Binding an HPr domain with a helical minibinder

The target is an HPr domain-containing protein from Lentisphaerae bacterium RIFOXYA12_FULL_48_11, possibly just one domain of it.

Target sequence: MTRTNLEICSKEITQRMVCQIPGELSVENSALIAKIANNSNSRVTIESEGSTYTAHSILKLLSIDIAKGDLVIISACGEDAEETVRSIGVLLMEGVSGYLHSDSCQPSLV

The site is largely helical. The target's Val27, Ile58, Leu59 and Leu62 offer a nonpolar surface, with Glu24, Glu28, Lys35, Ser57 and Asp65 among their polar neighbours. The binder has 67 residues and meets this surface with two helices.

Starting binder: SEIIDIIDEIVIGLLDRFMSIKEAVENNPGVSPEFIKEYEESYKEFLKSLKSKLKEILKIIEEAESQ

The predicted pose of the binder on its target:
């Protein structure tokens, strides 16, 4: 197969979203973010103040220095990058409650 | 690191277990509203303690890996 364009692997599809964060990430929010990222077909990162963090680890997500009102950039590269960025973006901005009421609701941590 | 991955898996398992218990308690008509409130408060206190300990653990891991 000749790889000449958009038919190539999912990592060539990149989506980004700027999110204003209401406060520090909770363990629950971090775990759900990591679960969504790990269940996706995308590699997901969060950029805060020039540093880039993987969204695939709860502990790494908890390490991000976020103050109330900060802007972070979520980026996903993969087959489902748009859906993944939107789901995690809702979680980042509105928390679990906002995520569960969206059309992109995903399985809980259970 | 492998240690971070292991701890992430443990945290997921703990949260899944607590959520399963919470769902079972909330869906049981024989459980009093007072017990549900007490369980939820216990869970919230657990989450606060867990976050604090996880951040301490990550600092220790990162310090050890920088040596």
């Amino acid at each position: 197969m000749t790889r000449t364009n958009l038919e190539i692997c999912s990592k060539e599809i990149t989506q980004r979203m700027v999110c204003q964060i209401p406060g520090e990430l909770s363990v629950e929010n971090s775990a759900l973010i990591a679960k969504i990222a790990n269940n996706s077909n995308s590699r997901v990162t969060i950029e805060s103040e020039g540093s880039t963090y993987t969204a695939h680890s709860i502990l790494k997500l908890l390490s991000i220095d976020i103050a109330k009102g900060d802007l972070v950039i979520i980026s996903a590269c993969g087959e489902d990058a748009e859906e993944t960025v939107r789901s995690i973006g809702v979680l980042l901005m509105e928390g679990v409650s906002g995520y569960l009421h969206s059309d992109s609701c995903q399985p809980s941590l259970v | 690191s492998e240690i971070i991955d292991i701890i992430d898996e443990i945290v997921i398992g703990l949260l899944d277990r607590f959520m399963s218990i919470k769902e079972a308690v909330e869906n049981n008509p024989g459980v009093s509203p007072e017990f549900i409130k007490e369980y939820e408060e216990s869970y919230k206190e657990f989450l606060k303690s867990l976050k604090s300990k996880l951040k301490e653990i990550l600092k220790i891991i990162e310090e050890a890996e920088s040596q």

Every structure and effect on binding described here is a computed estimate, not a measurement. Each round edits the running best and is compared with it.

1. With Ile4→Thr/Lys51→His, predicted affinity is seemingly lower than that of the starting design. Position 4, in the first helix, still rests on target Leu59. In the second helix, His51 hydrogen-bonds to target Glu24 but lacks the lysine's salt bridge to it and its bond to the backbone of target Leu25. A shorter, mostly neutral side chain may serve this acidic spot less well, though the threonine could also contribute. Both edits are dropped.

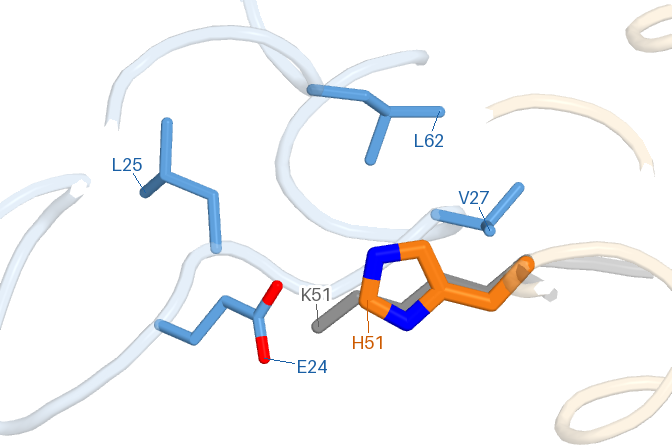
Lys51→His near target Glu24, Leu25, Val27 and Leu62, with the old side chain gray, the new one orange and target residues blue. These views use one predicted model apiece and draw its polar contacts as dashes; the discussion ignores those that don't recur across predictions.

2. Swapping in Tyr43→His/Lys55→Arg is expected to make a stronger binder. Both edits lie in the second helix. His43 gives up the tyrosine's hydrogen bond to target Glu28 and only grazes it. Where Lys55 hardly reached target Leu62, Arg55 lies against it, bonds to its backbone and forms a salt bridge with target Asp65. The arginine's reach is a plausible explanation, but its effect is not isolated. The pair enters the running best.

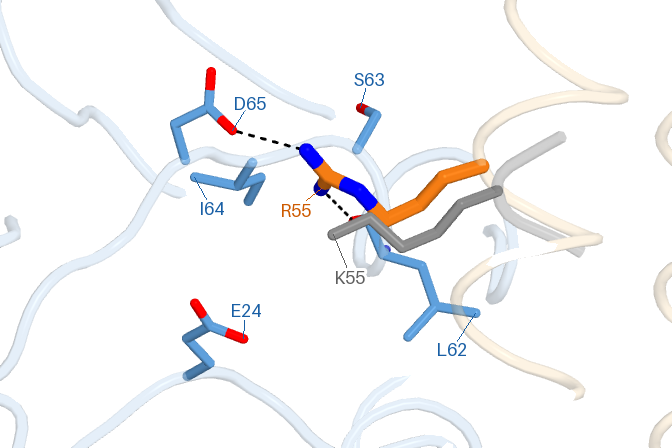
Lys55→Arg beside target Leu62, Ser63 and Asp65.

3. The computed verdict on Asp8→Ser/Glu62→Ala is greatly reduced binding. Binder Asp8, in the first helix, hydrogen-bonds to target Ser57 and to the backbone of target Ile58 and Leu59. These two begin a helix, where exposed amide groups typically welcome a carboxylate. Binder Glu62 only brushes target Lys60, so the aspartate is the likelier loss. The variant has no reliable pose and is discarded.

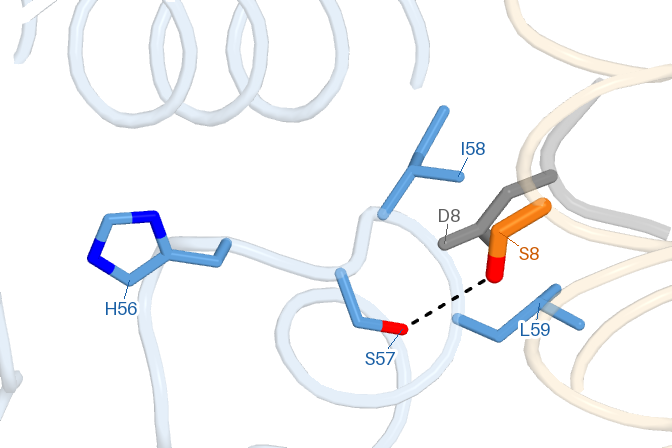
Asp8→Ser beside target Ser57, Ile58 and Leu59.

4. The Leu47→Met variant appears to have higher predicted affinity than the running best. This second-helix residue keeps its contact with target Glu28 and now reaches target Val27, presumably because methionine is longer and more flexible. The edit stands alone, so it earns the credit and is kept.

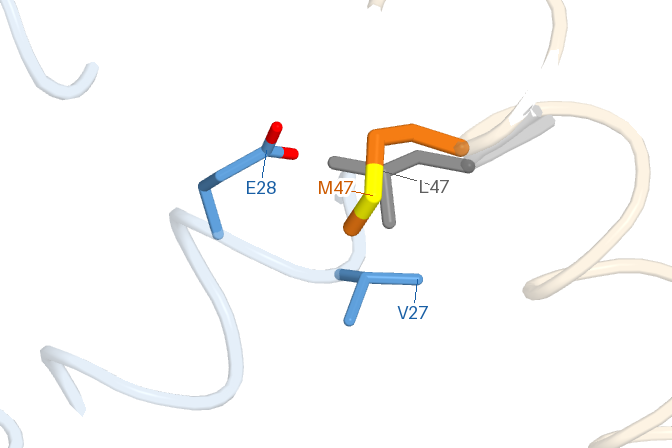
Leu47→Met against target Val27 and Glu28.

5. Swapping in Val11→Trp/Leu50→Val leaves a much weaker binder in the prediction. Binder Val11 sat against target Ile58, which the far larger tryptophan scarcely touches. Position 50 remains marginal to target Val27. Binder Leu54 loses target Leu59, despite new contacts along the first helix, suggesting that the bulky ring disturbs the fit. Neither edit is retained.

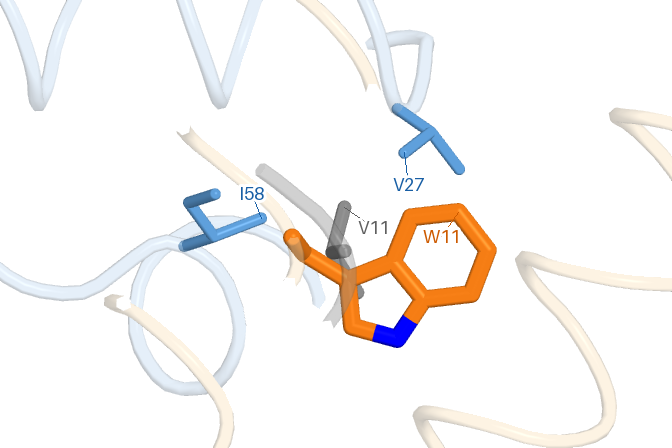
Val11→Trp near target Val27 and Ile58.

6. For Asp8→Trp/Glu62→Gln, the predicted verdict is sharply reduced binding. No dependable pose emerges, so new contacts cannot be read. An indole cannot reproduce the aspartate's bonds around target Ser57, which probably matters more than binder Glu62's faint contact. The running best stands.

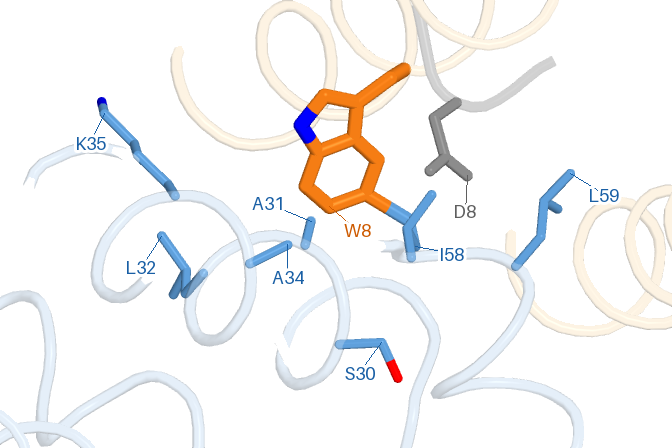
Asp8→Trp with target Ala31, Lys35, Ile58 and Leu59.

7. With Glu23→Ile/Glu63→Ala, modelled affinity is seemingly higher. Neither position, one in each helix, touches the target consistently before or after, so the contacts do not explain the gain. Both edits are carried forward.

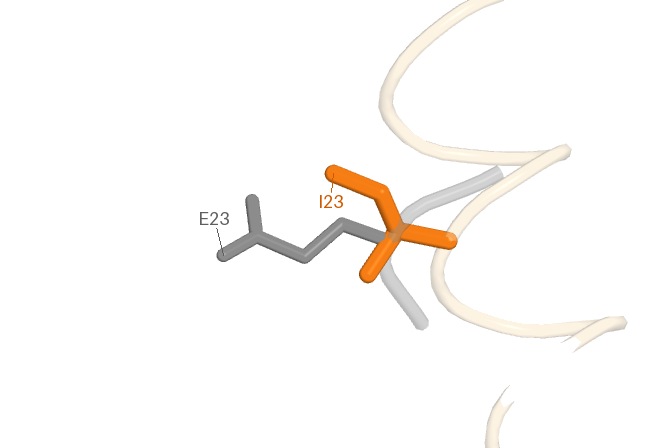
Glu23→Ile, with no target residue close enough to be drawn.

8. Swapping in Asp8→Ala/Glu62→Asp is predicted to weaken the binder greatly. Ala8 touches target Ala31 and Ile58 but makes none of the aspartate's hydrogen bonds. Binder Ile12 loses target Ile58, and binder Leu15 loses target Val27. Position 62 keeps its charge and its faint contact, which points to position 8 as the cause. The pair is rejected.

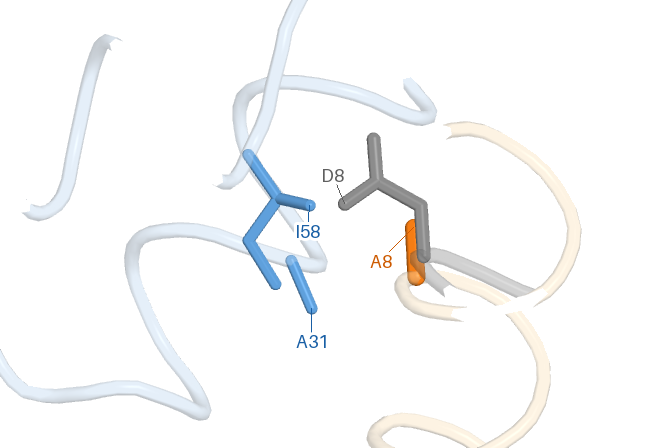
Asp8→Ala near target Ala31 and Ile58, with the old binder overlaid on the new pose.

9. The modelled verdict on Asp8→Glu/Lys51→Met is much reduced binding, and the pose is uncertain. Glutamate keeps the charge, but its extra carbon may misplace the carboxylate at the target's helix end. Methionine cannot keep the lysine's salt bridge to target Glu24. Either change could be responsible, and neither is kept.

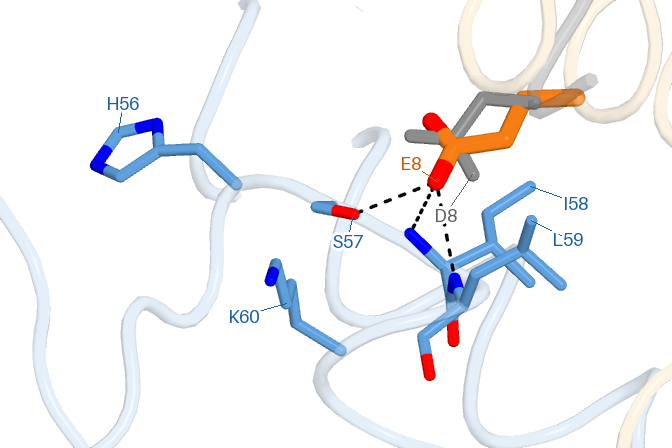
Asp8→Glu beside target Ser57, Ile58 and Leu59.

10. The Asp16→Leu/Gly30→Lys variant seems to exceed the running best in predicted affinity. Binder Asp16 had no stable contact, whereas Leu16 lies against target Leu32 and Lys35. Along the same helix, Ile12 gains target Ala34 and Lys35, and Leu15 gains target Ala31. Position 30, in the binder's loop, stays clear of the target. A broader nonpolar interface is the likely benefit, and both edits are adopted.

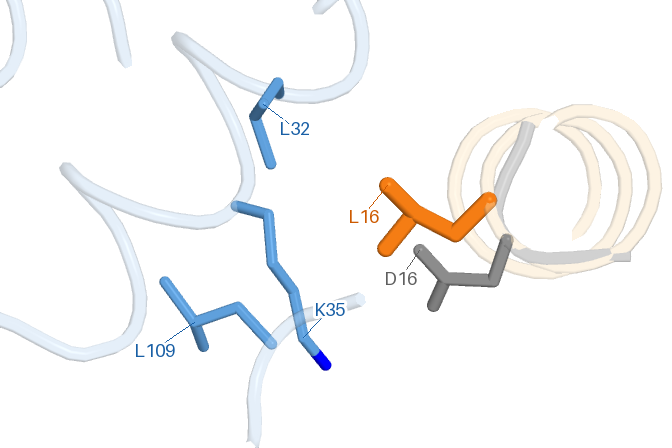
Asp16→Leu near target Leu32, Lys35 and Leu109, with the old binder overlaid on the new pose.

11. Swapping in Asp8→Ala/Arg55→Lys yields a far weaker binder in the model. Ala8 trades the aspartate's hydrogen bonds for contact with target Ala31, Lys35 and Ile58, and the pose shifts. Lys55 loses the bonds to target Leu62 and Asp65. The first helix slips much as in round 8, suggesting that Asp8 fixes its position. The edits are discarded.

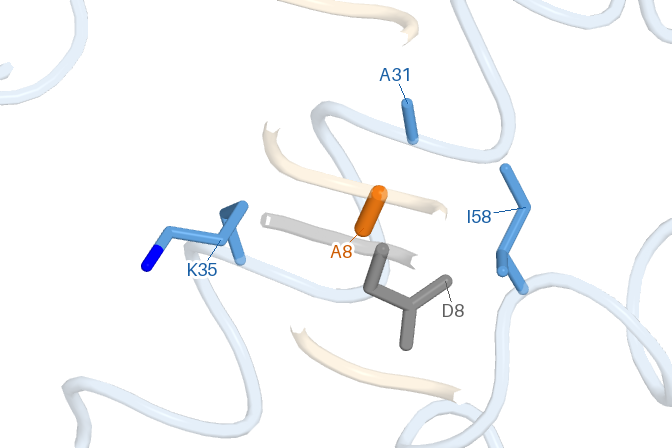
Asp8→Ala near target Ala31, Lys35 and Ile58, with the old binder overlaid on the new pose.

12. The predicted verdict on Met19→Pro/Ser20→Gly is severely reduced binding. Binder Met19 rested on target Glu28 and Val96, while proline only skims Val96. Gly20 loses the serine's slight contact with target Val110. Both new residues are poor helix formers, and together they may also destabilize the first helix. The running best is unchanged.

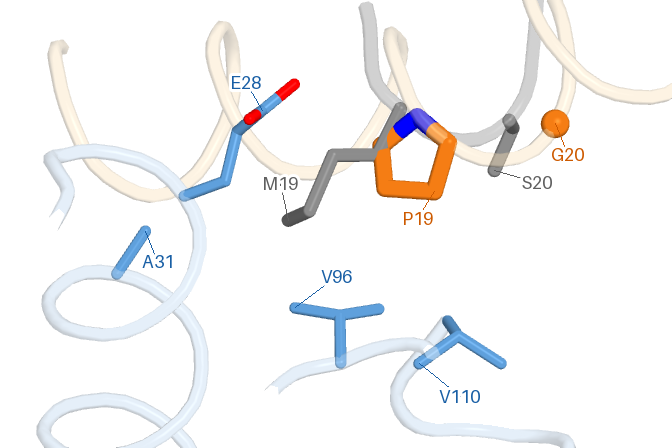
Met19→Pro/Ser20→Gly near target Glu28, Val96 and Val110.

13. With Lys44→Asn/Arg55→Lys, computed affinity appears about the same. Position 44, in the second helix, makes no lasting contact either way. Lys55 still lies on target Leu62, without the backbone bond or the salt bridge to target Asp65. Those bonds therefore seem dispensable here, which cautions against crediting round 2 to arginine alone. The edits are not adopted.

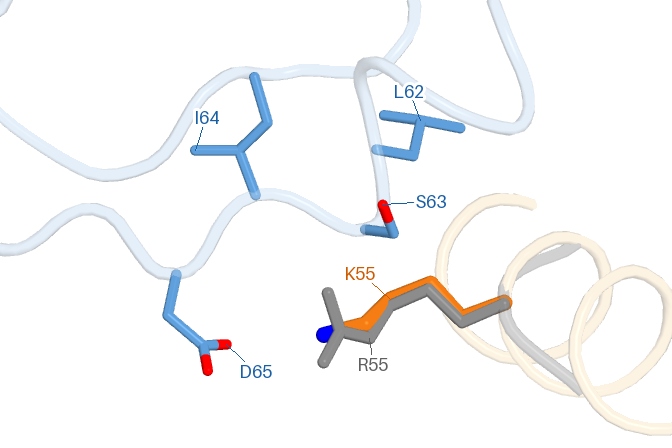
Arg55→Lys beside target Leu62, Ser63 and Asp65.

14. Swapping in Val11→Ala/Arg55→Lys should leave a roughly equal binder, by prediction. Ala11 loosens from target Ile58 and Lys55 from target Leu62, while binder Leu16 gains target Ala31 and binder Met19 gains target Val110. Position 11 seems to tolerate shrinking better than the enlargement in round 5. The running best stays.

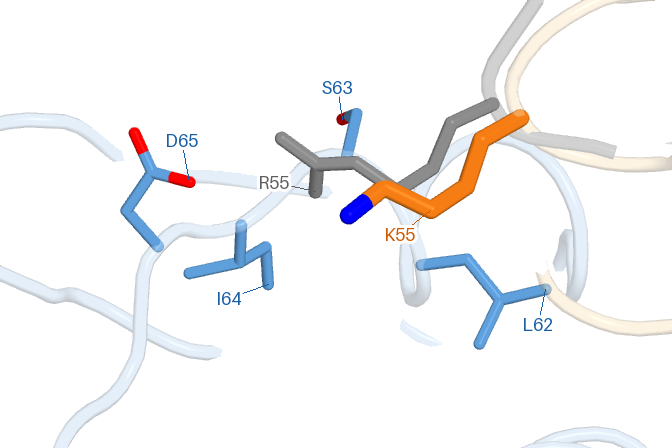
Arg55→Lys with target Leu62, Ile64 and Asp65.

15. The computed verdict on Ile7→Met/Asp8→Met is greatly reduced binding. Binder position 7 loses target Leu59. Met8 touches that leucine instead but forms no hydrogen bonds, and binder Val11 leaves target Ile58. Nonpolar contact apparently cannot replace the aspartate's bonds, although losing Ile7 may add to the cost. Both edits are dropped.

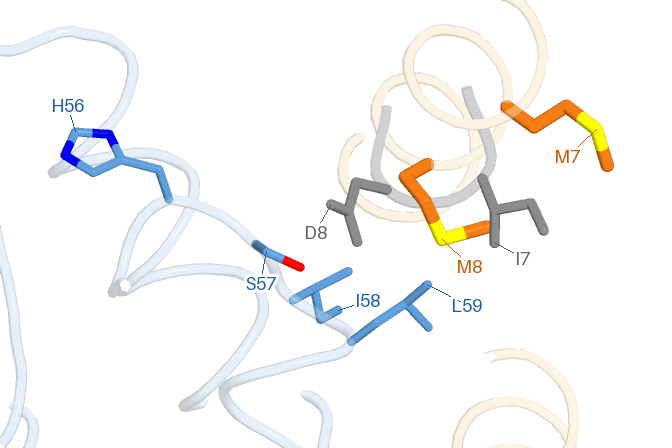
Ile7→Met/Asp8→Met beside target Ser57, Ile58 and Leu59.

16. The Ile12→Phe/Arg55→Ser variant seemingly has far lower predicted affinity. Phe12 keeps target Lys35 and Ile58 but exchanges target Ala34 for Ala31, and binder Leu15, Leu16 and Met19 each lose contact with part of the site. The ring may wedge the first helix away. Ser55 also gives up the arginine's bonds and most of its contact with target Leu62, so the cause is unresolved. Neither edit is kept.

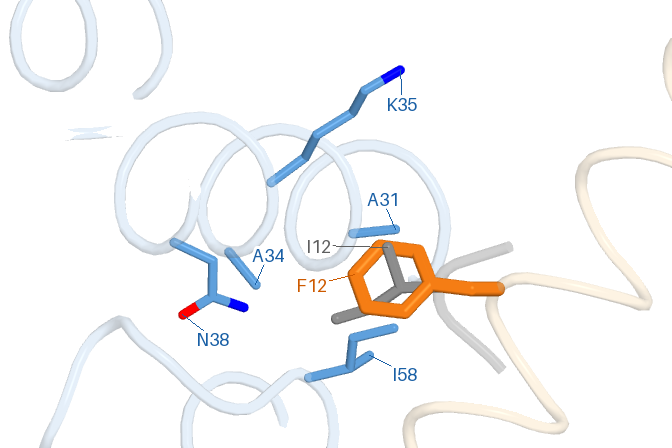
Ile12→Phe among target Ala31, Ala34, Lys35 and Ile58.

17. Swapping in Met19→Ile/Ser52→Pro is expected to give a stronger binder. Ile19 keeps target Glu28 but loses target Val96, while binder Ile23 now reaches target Leu100. Position 52, in the second helix, has no regular target contact before or after. The first helix may settle more favorably, but the contacts explain the gain only in part. Both edits are kept.

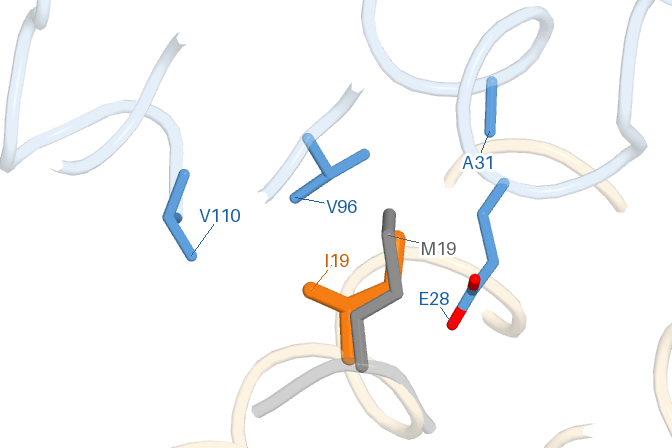
Met19→Ile near target Glu28, Ala31, Val96 and Val110.

The design from round 17 is the overall best, with a confidently modelled interface and far better predicted binding than the start. It carries Asp16→Leu/Met19→Ile/Glu23→Ile/Gly30→Lys/Tyr43→His/Leu47→Met/Ser52→Pro/Lys55→Arg/Glu63→Ala. In this model, binder His43 hydrogen-bonds to target Glu28.

Final binder: SEIIDIIDEIVIGLLLRFISIKIAVENNPKVSPEFIKEYEESHKEFMKSLKPKLREILKIIEAAESQ

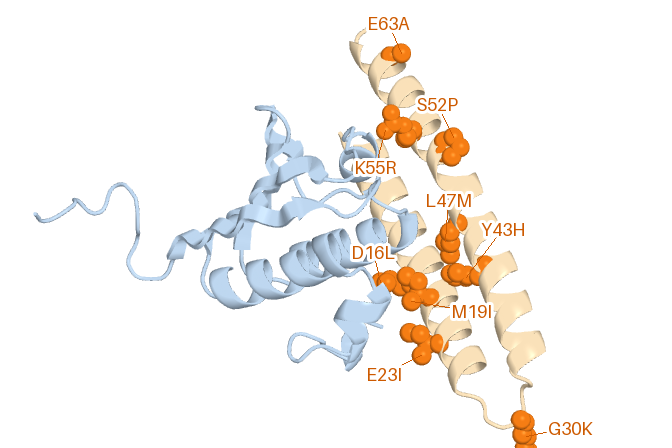
The final complex, with the target pale blue, the binder pale orange and side chains that differ from the start as orange spheres.

Above all, the predictions favor aspartate at binder position 8, bonded to target Ser57 and the backbone of target Ile58 and Leu59. Every variant lacking it fares far worse, though each also carries a second edit. Around it they favor aliphatic side chains. Binder Ile7, Val11, Ile12, Leu54 and Leu58 cover target Ile58 and Leu59, while binder Leu15, Leu16, Ile19 and Ile23 extend the interface over target Ala31, Leu32, Glu28 and Leu100. Flexible methionine suits position 47, beside target Glu28.

At the polar edge, the predictions favor lysine at binder position 51, facing target Glu24, and a long basic residue at 55, with lysine serving about as well as arginine. They argue against replacing Asp8, placing aromatic bulk at 11 or 12, and putting proline and glycine together at 19 and 20.